# Fitting a minibinder to a Pseudobutyrivibrio macro domain

On a macro domain-containing protein from Pseudobutyrivibrio, neighbouring helices present a hydrophobic patch edged by charged side chains and polar loops. A 93-residue minibinder covers this surface, mainly with its third and fourth helices.

Target sequence: MILKEYDGDLFHVADRDTYYAQGISADFIMKKGISVKFNMTYNTRERLVAKYGNYLEKWDAVNDNSQGFCILEDKVLNLVIKRDYREEPTLLAVSMAFFEMRRIIISKHIRVVSMQRIGCGLEGLNWEDVKQQLEIALEDTDVFIKVYRT

Starting binder: SEKKKRKVAVLLKLIAEGEDAVKNKDGEGFLKVRDKMKKEAEGDRQLSMILKHADDNVKKAMNTDDPEKKFKNMRDYLRFVDTVIGLLDELFR

Predicted complex (target, then binder):
């Protein structure tokens, strides 16, 4: 696995063969942050709601330490990292979601994933901690992770 | 790698032993199994960090006088590790 950090907007960088990753809530409410752009570009919320309704029952059905999921929809890896859109994610849920994403990356032979710093900024997690969890989850893969700071 | 596959197989077996210890309310037995798991994970950064991440539940179990909370935290440790190790094992098969 290779991870490189870049400046610039995730959507204005020319990379035609990338998959994307974003953090979402189990309620599938996407009113803030990068998820608004994913909804405008890929209709991600409507697609997820149509297939699953939401992930609230799934979130509540597992132990607190086993929460965290990943849903591939089109070219978007949707990391379910918190229950409610207003909450801050936990590092545990982010770590679990990254292991779920690992399974999808390997099985789909995904070579490039572009993302922002998941769970950071307004959501409160420290990037060095999140980066460590991402590296641990993907260390045995050949994926190229592109992280955009802005 | 074949070494990692063998470690995963041993860890899954140890998780089952830990579940039996918790079912029998054997806190000492659980701790012995957890120490074996940590030793088995040595030399593999991914496996070691998974167990380190889960150790918060062991700390909670040792810091309570409530038997229900103690064994709940021991079960939560095992369920987390079983889930993550199971995701790794799924792709080896």
């Amino acid at each position: 696995m290779i991870l490189k950090e870049y400046d610039g907007d995730l959507f204005h960088v020319a990379d035609r063969d990338t998959y994307y990753a974003q953090g979402i809530s189990a309620d599938f409410i996407m009113k803030k942050g990068i998820s608004v752009k994913f909804n405008m570009t890929y209709n991600t919320r409507e697609r997820l709601v149509a297939k699953y309704g939401n992930y609230l029952e799934k979130w509540d059905a597992v132990n607190d330490n086993s929460q965290g999921f990943c849903i591939l929809e089109d070219k978007v890896l949707n990391l379910v990292i918190k229950r409610d859109y207003r909450e801050e994610p936990t590092l545990l849920a982010v770590s679990m979601a990254f292991f779920e994403m690992r399974r999808i990356i390997i099985s789909k032979h995904i070579r490039v994933v572009s993302m922002q710093r998941i769970g950071c900024g307004l959501e409160g997690l420290n990037w060095e901690d999140v980066k460590q969890q991402l590296e641990i989850a993907l260390e045995d893969t050949d994926v190229f992770i592109k992280v955009y700071r802005t | 790698s074949e070494k990692k596959k063998r470690k995963v197989a041993v860890l899954l077996k140890l998780i089952a032993e830990g579940e039996d210890a918790v079912k029998n309310k054997d806190g000492e037995g659980f701790l012995k199994v957890r120490d074996k798991m940590k030793k088995e994970a040595e030399g593999d950064r991914q496996l070691s960090m998974i167990l380190k991440h889960a150790d918060d539940n062991v700390k909670k179990a040792m810091n309570t006088d409530d038997p229900e909370k103690k064994f709940k935290n021991m079960r939560d440790y095992l369920r987390f590790v079983d889930t993550v190790i199971g995701l790794l094992d799924e792709l080896f098969r």

Each round applies one or two binder substitutions to the running best. All structures and outcomes come from comparing computed models, and none is measured.

## Round 1: p.His53Leu

Does p.His53Leu reduce affinity? No, predicted affinity rises sharply, and this becomes the running best.

In binder helix 3, histidine lies against target Leu91, Leu92 and Gln133. Leucine keeps only the two leucine partners, which probably prefer a nonpolar neighbour. Elsewhere, new contacts include binder Leu88 against target Phe99 and a salt bridge from binder Lys72 to target Asp64.

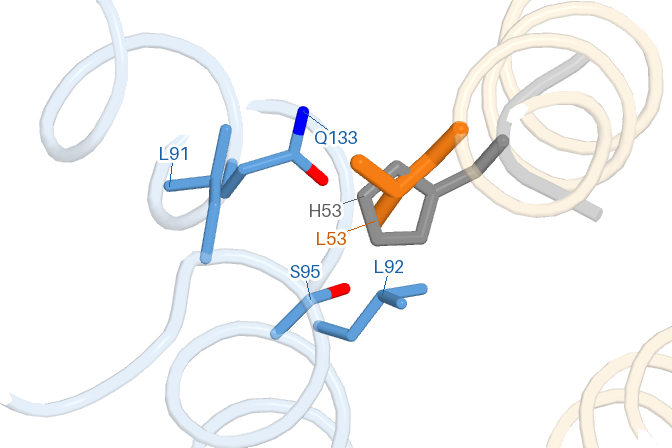
p.His53Leu, with the old side chain gray, the new one orange, and target Leu91, Leu92, Ser95 and Gln133 blue. Only one of the repeated predictions is pictured each time, with dashes for its possible hydrogen bonds; the discussion ignores those that don't recur across predictions.

## Round 2: p.Leu88Phe

Would p.Leu88Phe make binding worse or better? Much worse, the prediction says.

Both side chains reach from helix 4 to target Phe99 and Arg102, but other contacts rearrange, and binder Leu53 loses target Leu91. The larger ring may nudge the whole binder out of place.

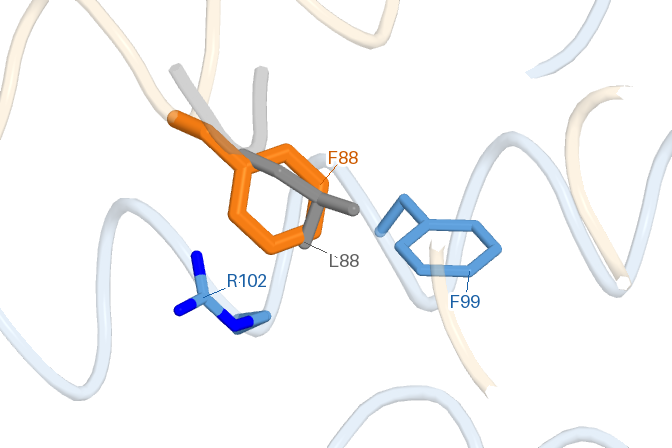
p.Leu88Phe beside target Phe99 and Arg102.

## Round 3: p.Ile50Glu

Which binds more strongly, p.Ile50Glu or the running best? The running best, by a wide predicted margin.

Binder Ile50, in helix 3, rests against target Phe99. The variant cannot be placed reliably, so its contacts are unknown, but burying a charge beside that ring is plausibly costly.

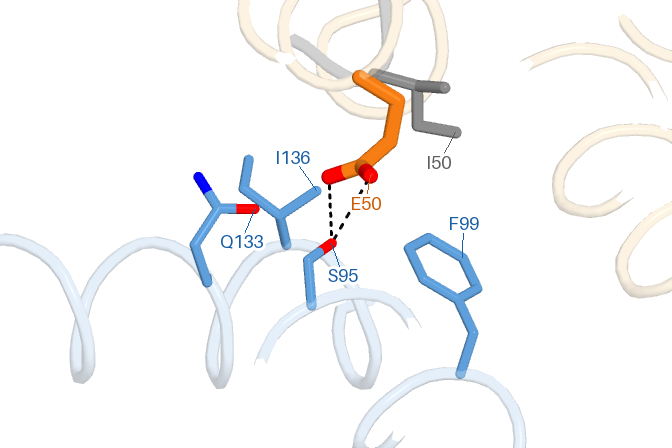
p.Ile50Glu near target Ser95, Phe99, Gln133 and Ile136.

## Round 4: p.Glu90Ala

Is p.Glu90Ala affinity-enhancing, affinity-reducing or neutral? Affinity-reducing, in the model.

This helix 4 glutamate only grazes target Arg103, and alanine has no stable partner. So faint a contact does not explain the loss.

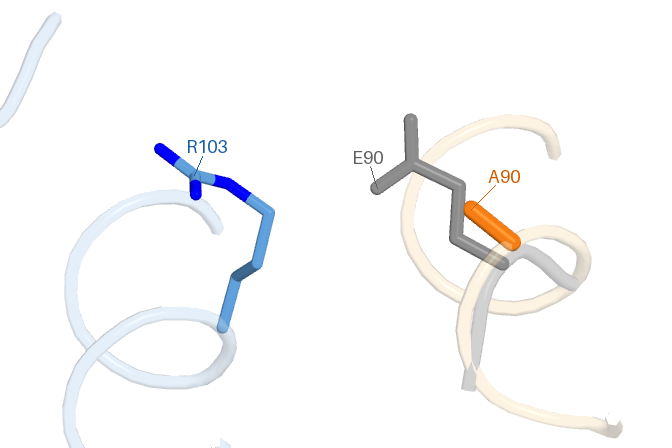
p.Glu90Ala beside target Arg103.

## Round 5: p.Met49Leu

Does p.Met49Leu weaken binding? Yes, predicted affinity falls steeply.

Methionine stretches from helix 3 across target Gln132 and Ile136, while leucine reaches only Ile136. Hydrogen bonds to target Asn65 and Ser66 also disappear. Both residues are hydrophobic, so methionine's length and flexibility seem to matter.

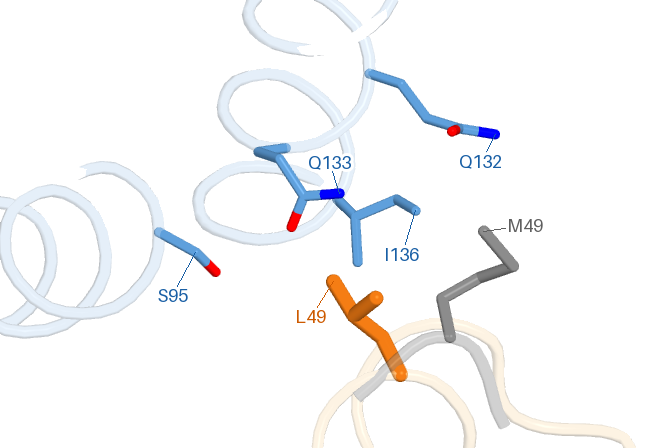
p.Met49Leu near target Ser95, Gln132, Gln133 and Ile136.

## Round 6: p.Phe80Asn

Would p.Phe80Asn help or hurt binding? It is predicted to help, and is carried forward.

In helix 4, phenylalanine touches target Leu92 and Met96, while its backbone hydrogen-bonds to Ser66. Asparagine keeps Met96 and bonds to target Asn63. Binder Gln46 gains hydrogen bonds to target Ala137 and Asp140, though some other contacts go. A smaller residue may sit more easily beside the target's loop.

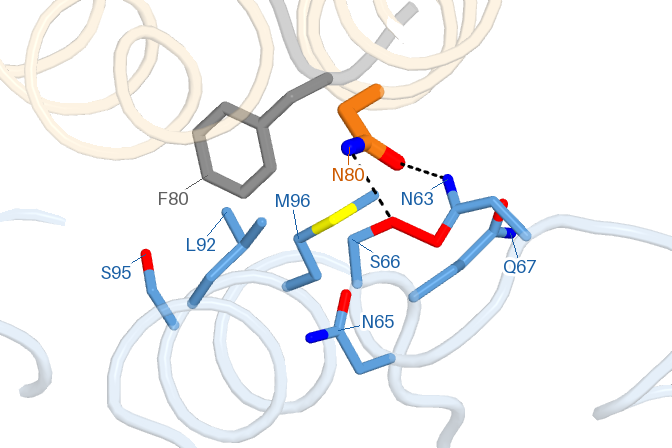
p.Phe80Asn among target Asn63, Ser66, Leu92 and Met96.

## Round 7: p.Asp82Gly and p.Leu91Glu

How does p.Asp82Gly with p.Leu91Glu rank against the running best? The variant is predicted to bind more strongly, and both substitutions are kept.

Near the end of helix 4, binder position 91 trades packing against target Ile106 for a salt bridge with Arg102. Binder position 82 has no stable target contact before or after. The charge pair is a plausible cause, but neither substitution is tested alone.

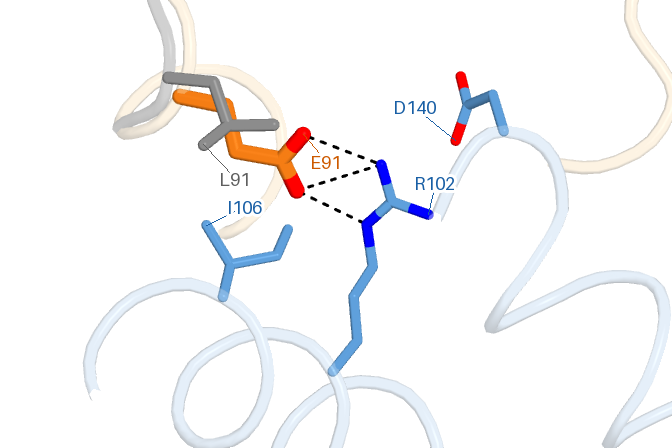
p.Leu91Glu near target Arg102, Ile106 and Asp140.

## Round 8: p.Ile50Thr

Does p.Ile50Thr count as enhancing, reducing or neutral? Neutral for predicted affinity, so isoleucine stays.

Binder Ile50 now only brushes target Leu92, Ser95 and Met96, and threonine only brushes Phe99. Such a loosely engaged position apparently accepts a small, uncharged polar residue.

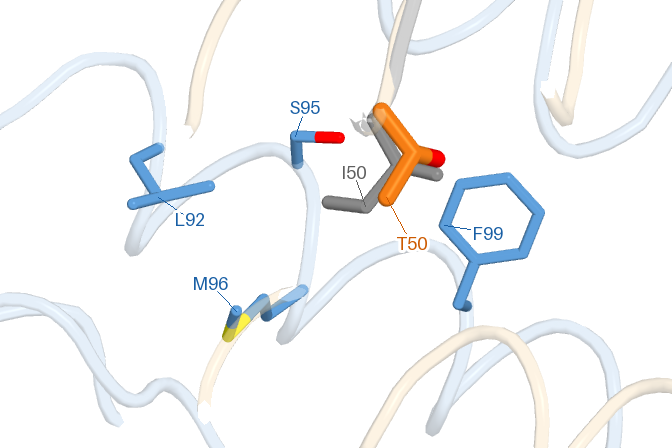
p.Ile50Thr near target Leu92, Ser95, Met96 and Phe99.

## Round 9: p.Asn80His and p.Leu87Tyr

Do p.Asn80His and p.Leu87Tyr reduce affinity? No, predicted affinity holds steady, and the running best stands.

Binder Asn80 by now hydrogen-bonds to target Ser66 and touches Leu92 and Met96. Histidine preserves these contacts and adds target Val62 and Gln67. Further along helix 4, tyrosine covers target Phe99, Glu100 and Arg103, just as leucine does. Extra contact need not bring a gain.

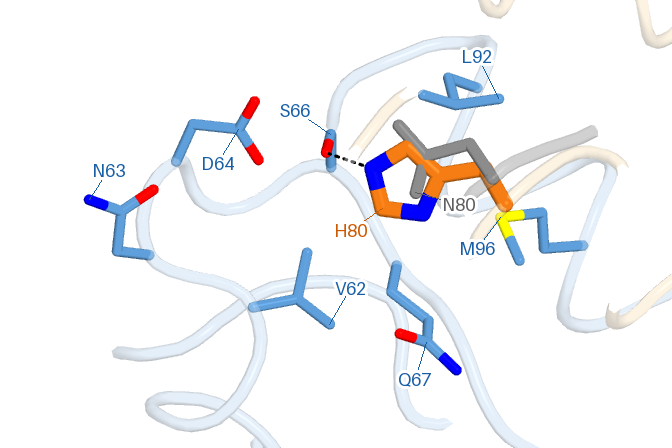
p.Asn80His among target Val62, Ser66, Gln67, Leu92 and Met96.

## Round 10: p.Gln46Phe and p.Glu91Leu

Would p.Gln46Phe with p.Glu91Leu bind better or worse? Far worse, by prediction.

Binder Gln46, in helix 3, hydrogen-bonds to the backbone of target Ile136 and Ala137, which a phenylalanine side chain cannot do. Nor can leucine form the salt bridge to target Arg102. Either loss could matter, but the model finds no dependable arrangement to inspect.

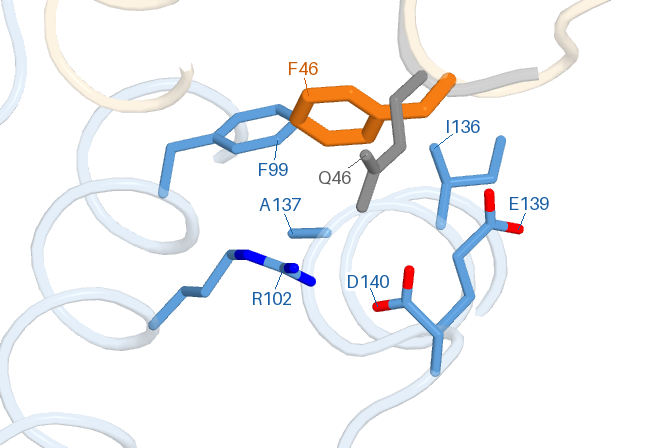
p.Gln46Phe, laid onto the earlier design's pose, near target Phe99, Ile136, Ala137 and Glu139.

## Round 11: p.Arg79Tyr and p.Asn80Ile

Which binds more tightly, p.Arg79Tyr with p.Asn80Ile or the running best? Neither: they are modelled as about equal, so nothing is carried forward.

In helix 4, tyrosine retains arginine's contact with target Val62 and adds Gln67. Isoleucine touches target Ser66, Leu92 and Met96 without asparagine's hydrogen bond. That bond may be dispensable, unless tyrosine compensates.

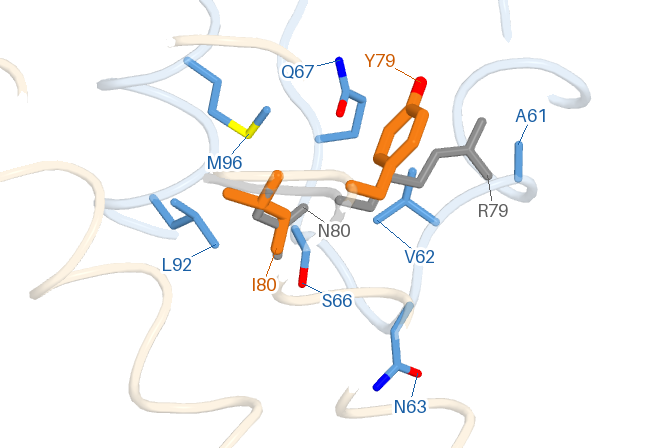
p.Asn80Ile and p.Arg79Tyr among target Val62, Ser66, Gln67, Leu92 and Met96.

## Round 12: p.Gln46Arg and p.Glu91Pro

Is p.Gln46Arg with p.Glu91Pro enhancing, reducing or neutral? Strongly affinity-reducing, as computed.

Arginine forms salt bridges with target Glu139 and Asp140, but loses the Ala137 backbone bond and approaches the like charge of target Arg102. Proline gives up the bridge to Arg102 and may distort helix 4. Their shares of the loss cannot be separated.

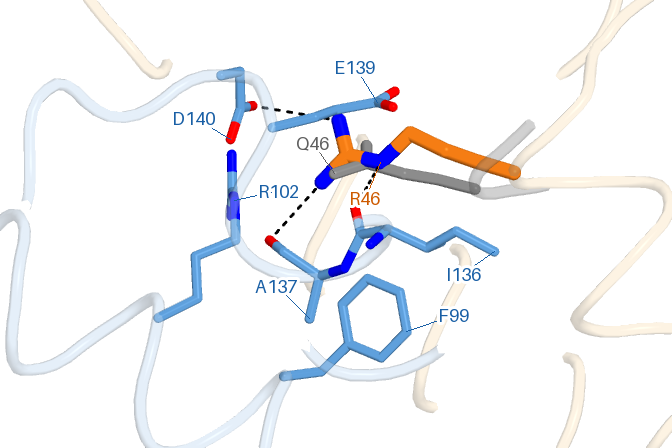
p.Gln46Arg near target Arg102, Ile136, Ala137, Glu139 and Asp140.

## Round 13: p.Ala54Arg and p.Val84Leu

Do p.Ala54Arg and p.Val84Leu lower affinity? Yes, predicted affinity drops.

Alanine in helix 3 scarcely reaches target Leu92, whereas arginine lies against it and hydrogen-bonds to Ser95. In helix 4, leucine adds target Met96 to valine's Phe99 contact. However, binder Gln46 loses its bond to target Ala137, and binder Asn80 loses Met96. Added bulk at either site may displace these partners.

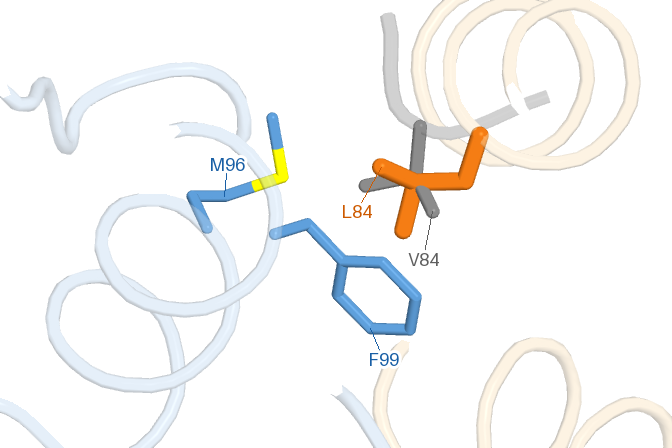
p.Val84Leu beside target Met96 and Phe99.

## Round 14: p.Gln46Phe and p.Asp76Val

Would p.Gln46Phe with p.Asp76Val improve binding or worsen it? The model expects it to be much worse.

Phenylalanine meets target Phe99, Ile136 and Ala137 without glutamine's hydrogen bonds. In helix 4, aspartate skims target Val62 and Asn63, while valine touches Asp64. Every pair replacing binder Gln46 has fared badly, which implicates its bonds without isolating them.

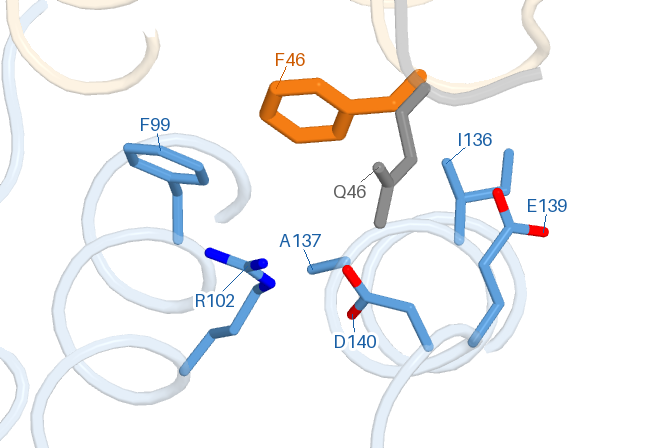
p.Gln46Phe near target Phe99, Ile136 and Ala137.

## Round 15: p.Asn80His and p.Glu90Lys

Where does p.Asn80His with p.Glu90Lys rank against the running best? Roughly level in predicted affinity, so neither is kept.

Histidine again keeps the bond to target Ser66 and adds Val62. Lysine loses glutamate's glancing contact with target Arg103. That a charge reversal is tolerated here argues against a simple electrostatic explanation for round 4.

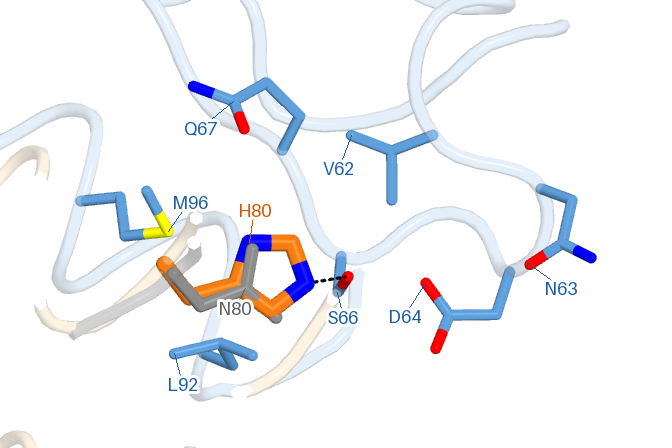
p.Asn80His among target Val62, Ser66, Leu92 and Met96.

## Round 16: p.Leu87Phe

Is p.Leu87Phe affinity-enhancing, affinity-reducing or neutral? Neutral in the model, so leucine stays.

Both residues lie across target Phe99, Glu100 and Arg103. This helix 4 site seems to have room for a ring without rewarding one.

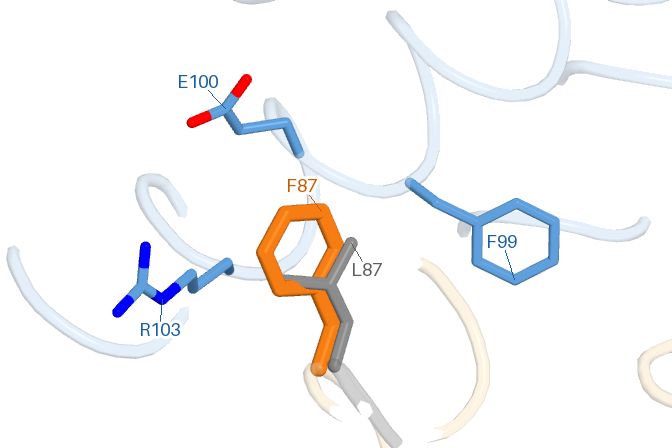
p.Leu87Phe beside target Phe99, Glu100 and Arg103.

## Round 17: p.Lys4Ile and p.Leu87Phe

Does p.Lys4Ile with p.Leu87Phe reduce affinity? Yes, predicted binding weakens.

Phenylalanine again keeps leucine's partners and is neutral alone, which points to p.Lys4Ile in helix 1. Neither lysine nor isoleucine there touches the target consistently, so the contacts leave the loss unexplained.

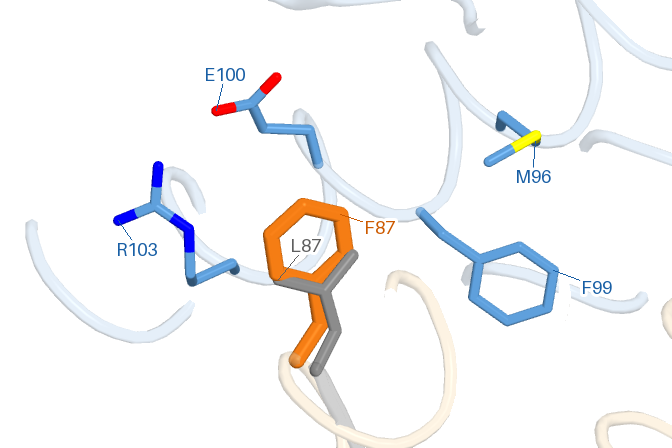
p.Leu87Phe near target Met96, Phe99, Glu100 and Arg103.

## What this target wants

The overall best is the round 7 design, carrying p.His53Leu, p.Phe80Asn, p.Asp82Gly and p.Leu91Glu. Its interface is confidently modelled, and its predicted binding is far better than the start's.

Final binder: SEKKKRKVAVLLKLIAEGEDAVKNKDGEGFLKVRDKMKKEAEGDRQLSMILKLADDNVKKAMNTDDPEKKFKNMRDYLRNVGTVIGLLDEEFR

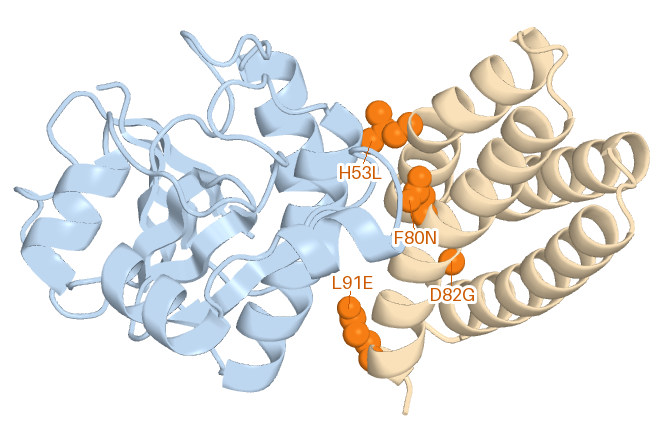
The final complex, with the target pale blue, the binder pale orange and side chains that differ from the start as orange spheres.

The predictions favor a closely fitted hydrophobic centre: binder Leu53 on target Leu91 and Leu92, flexible binder Met49 on target Ile136, and binder Val84, Leu87 and Leu88 around target Phe99. At the rim, they favor binder Gln46 bonding to the target backbone, with binder Arg45 and Glu91 pairing with target Glu139 and Arg102, respectively.

Binder position 80 does better with asparagine than phenylalanine, and tolerates histidine or isoleucine in the pairs tried. Position 87 accepts an aromatic ring, and position 50 accepts threonine.

In the binder, the predictions argue against glutamate at 50, phenylalanine at 88, leucine at 49 and alanine at 90. On the less direct evidence of paired substitutions, they also discourage replacing Gln46, putting isoleucine at 4, or enlarging 54 and 84 together.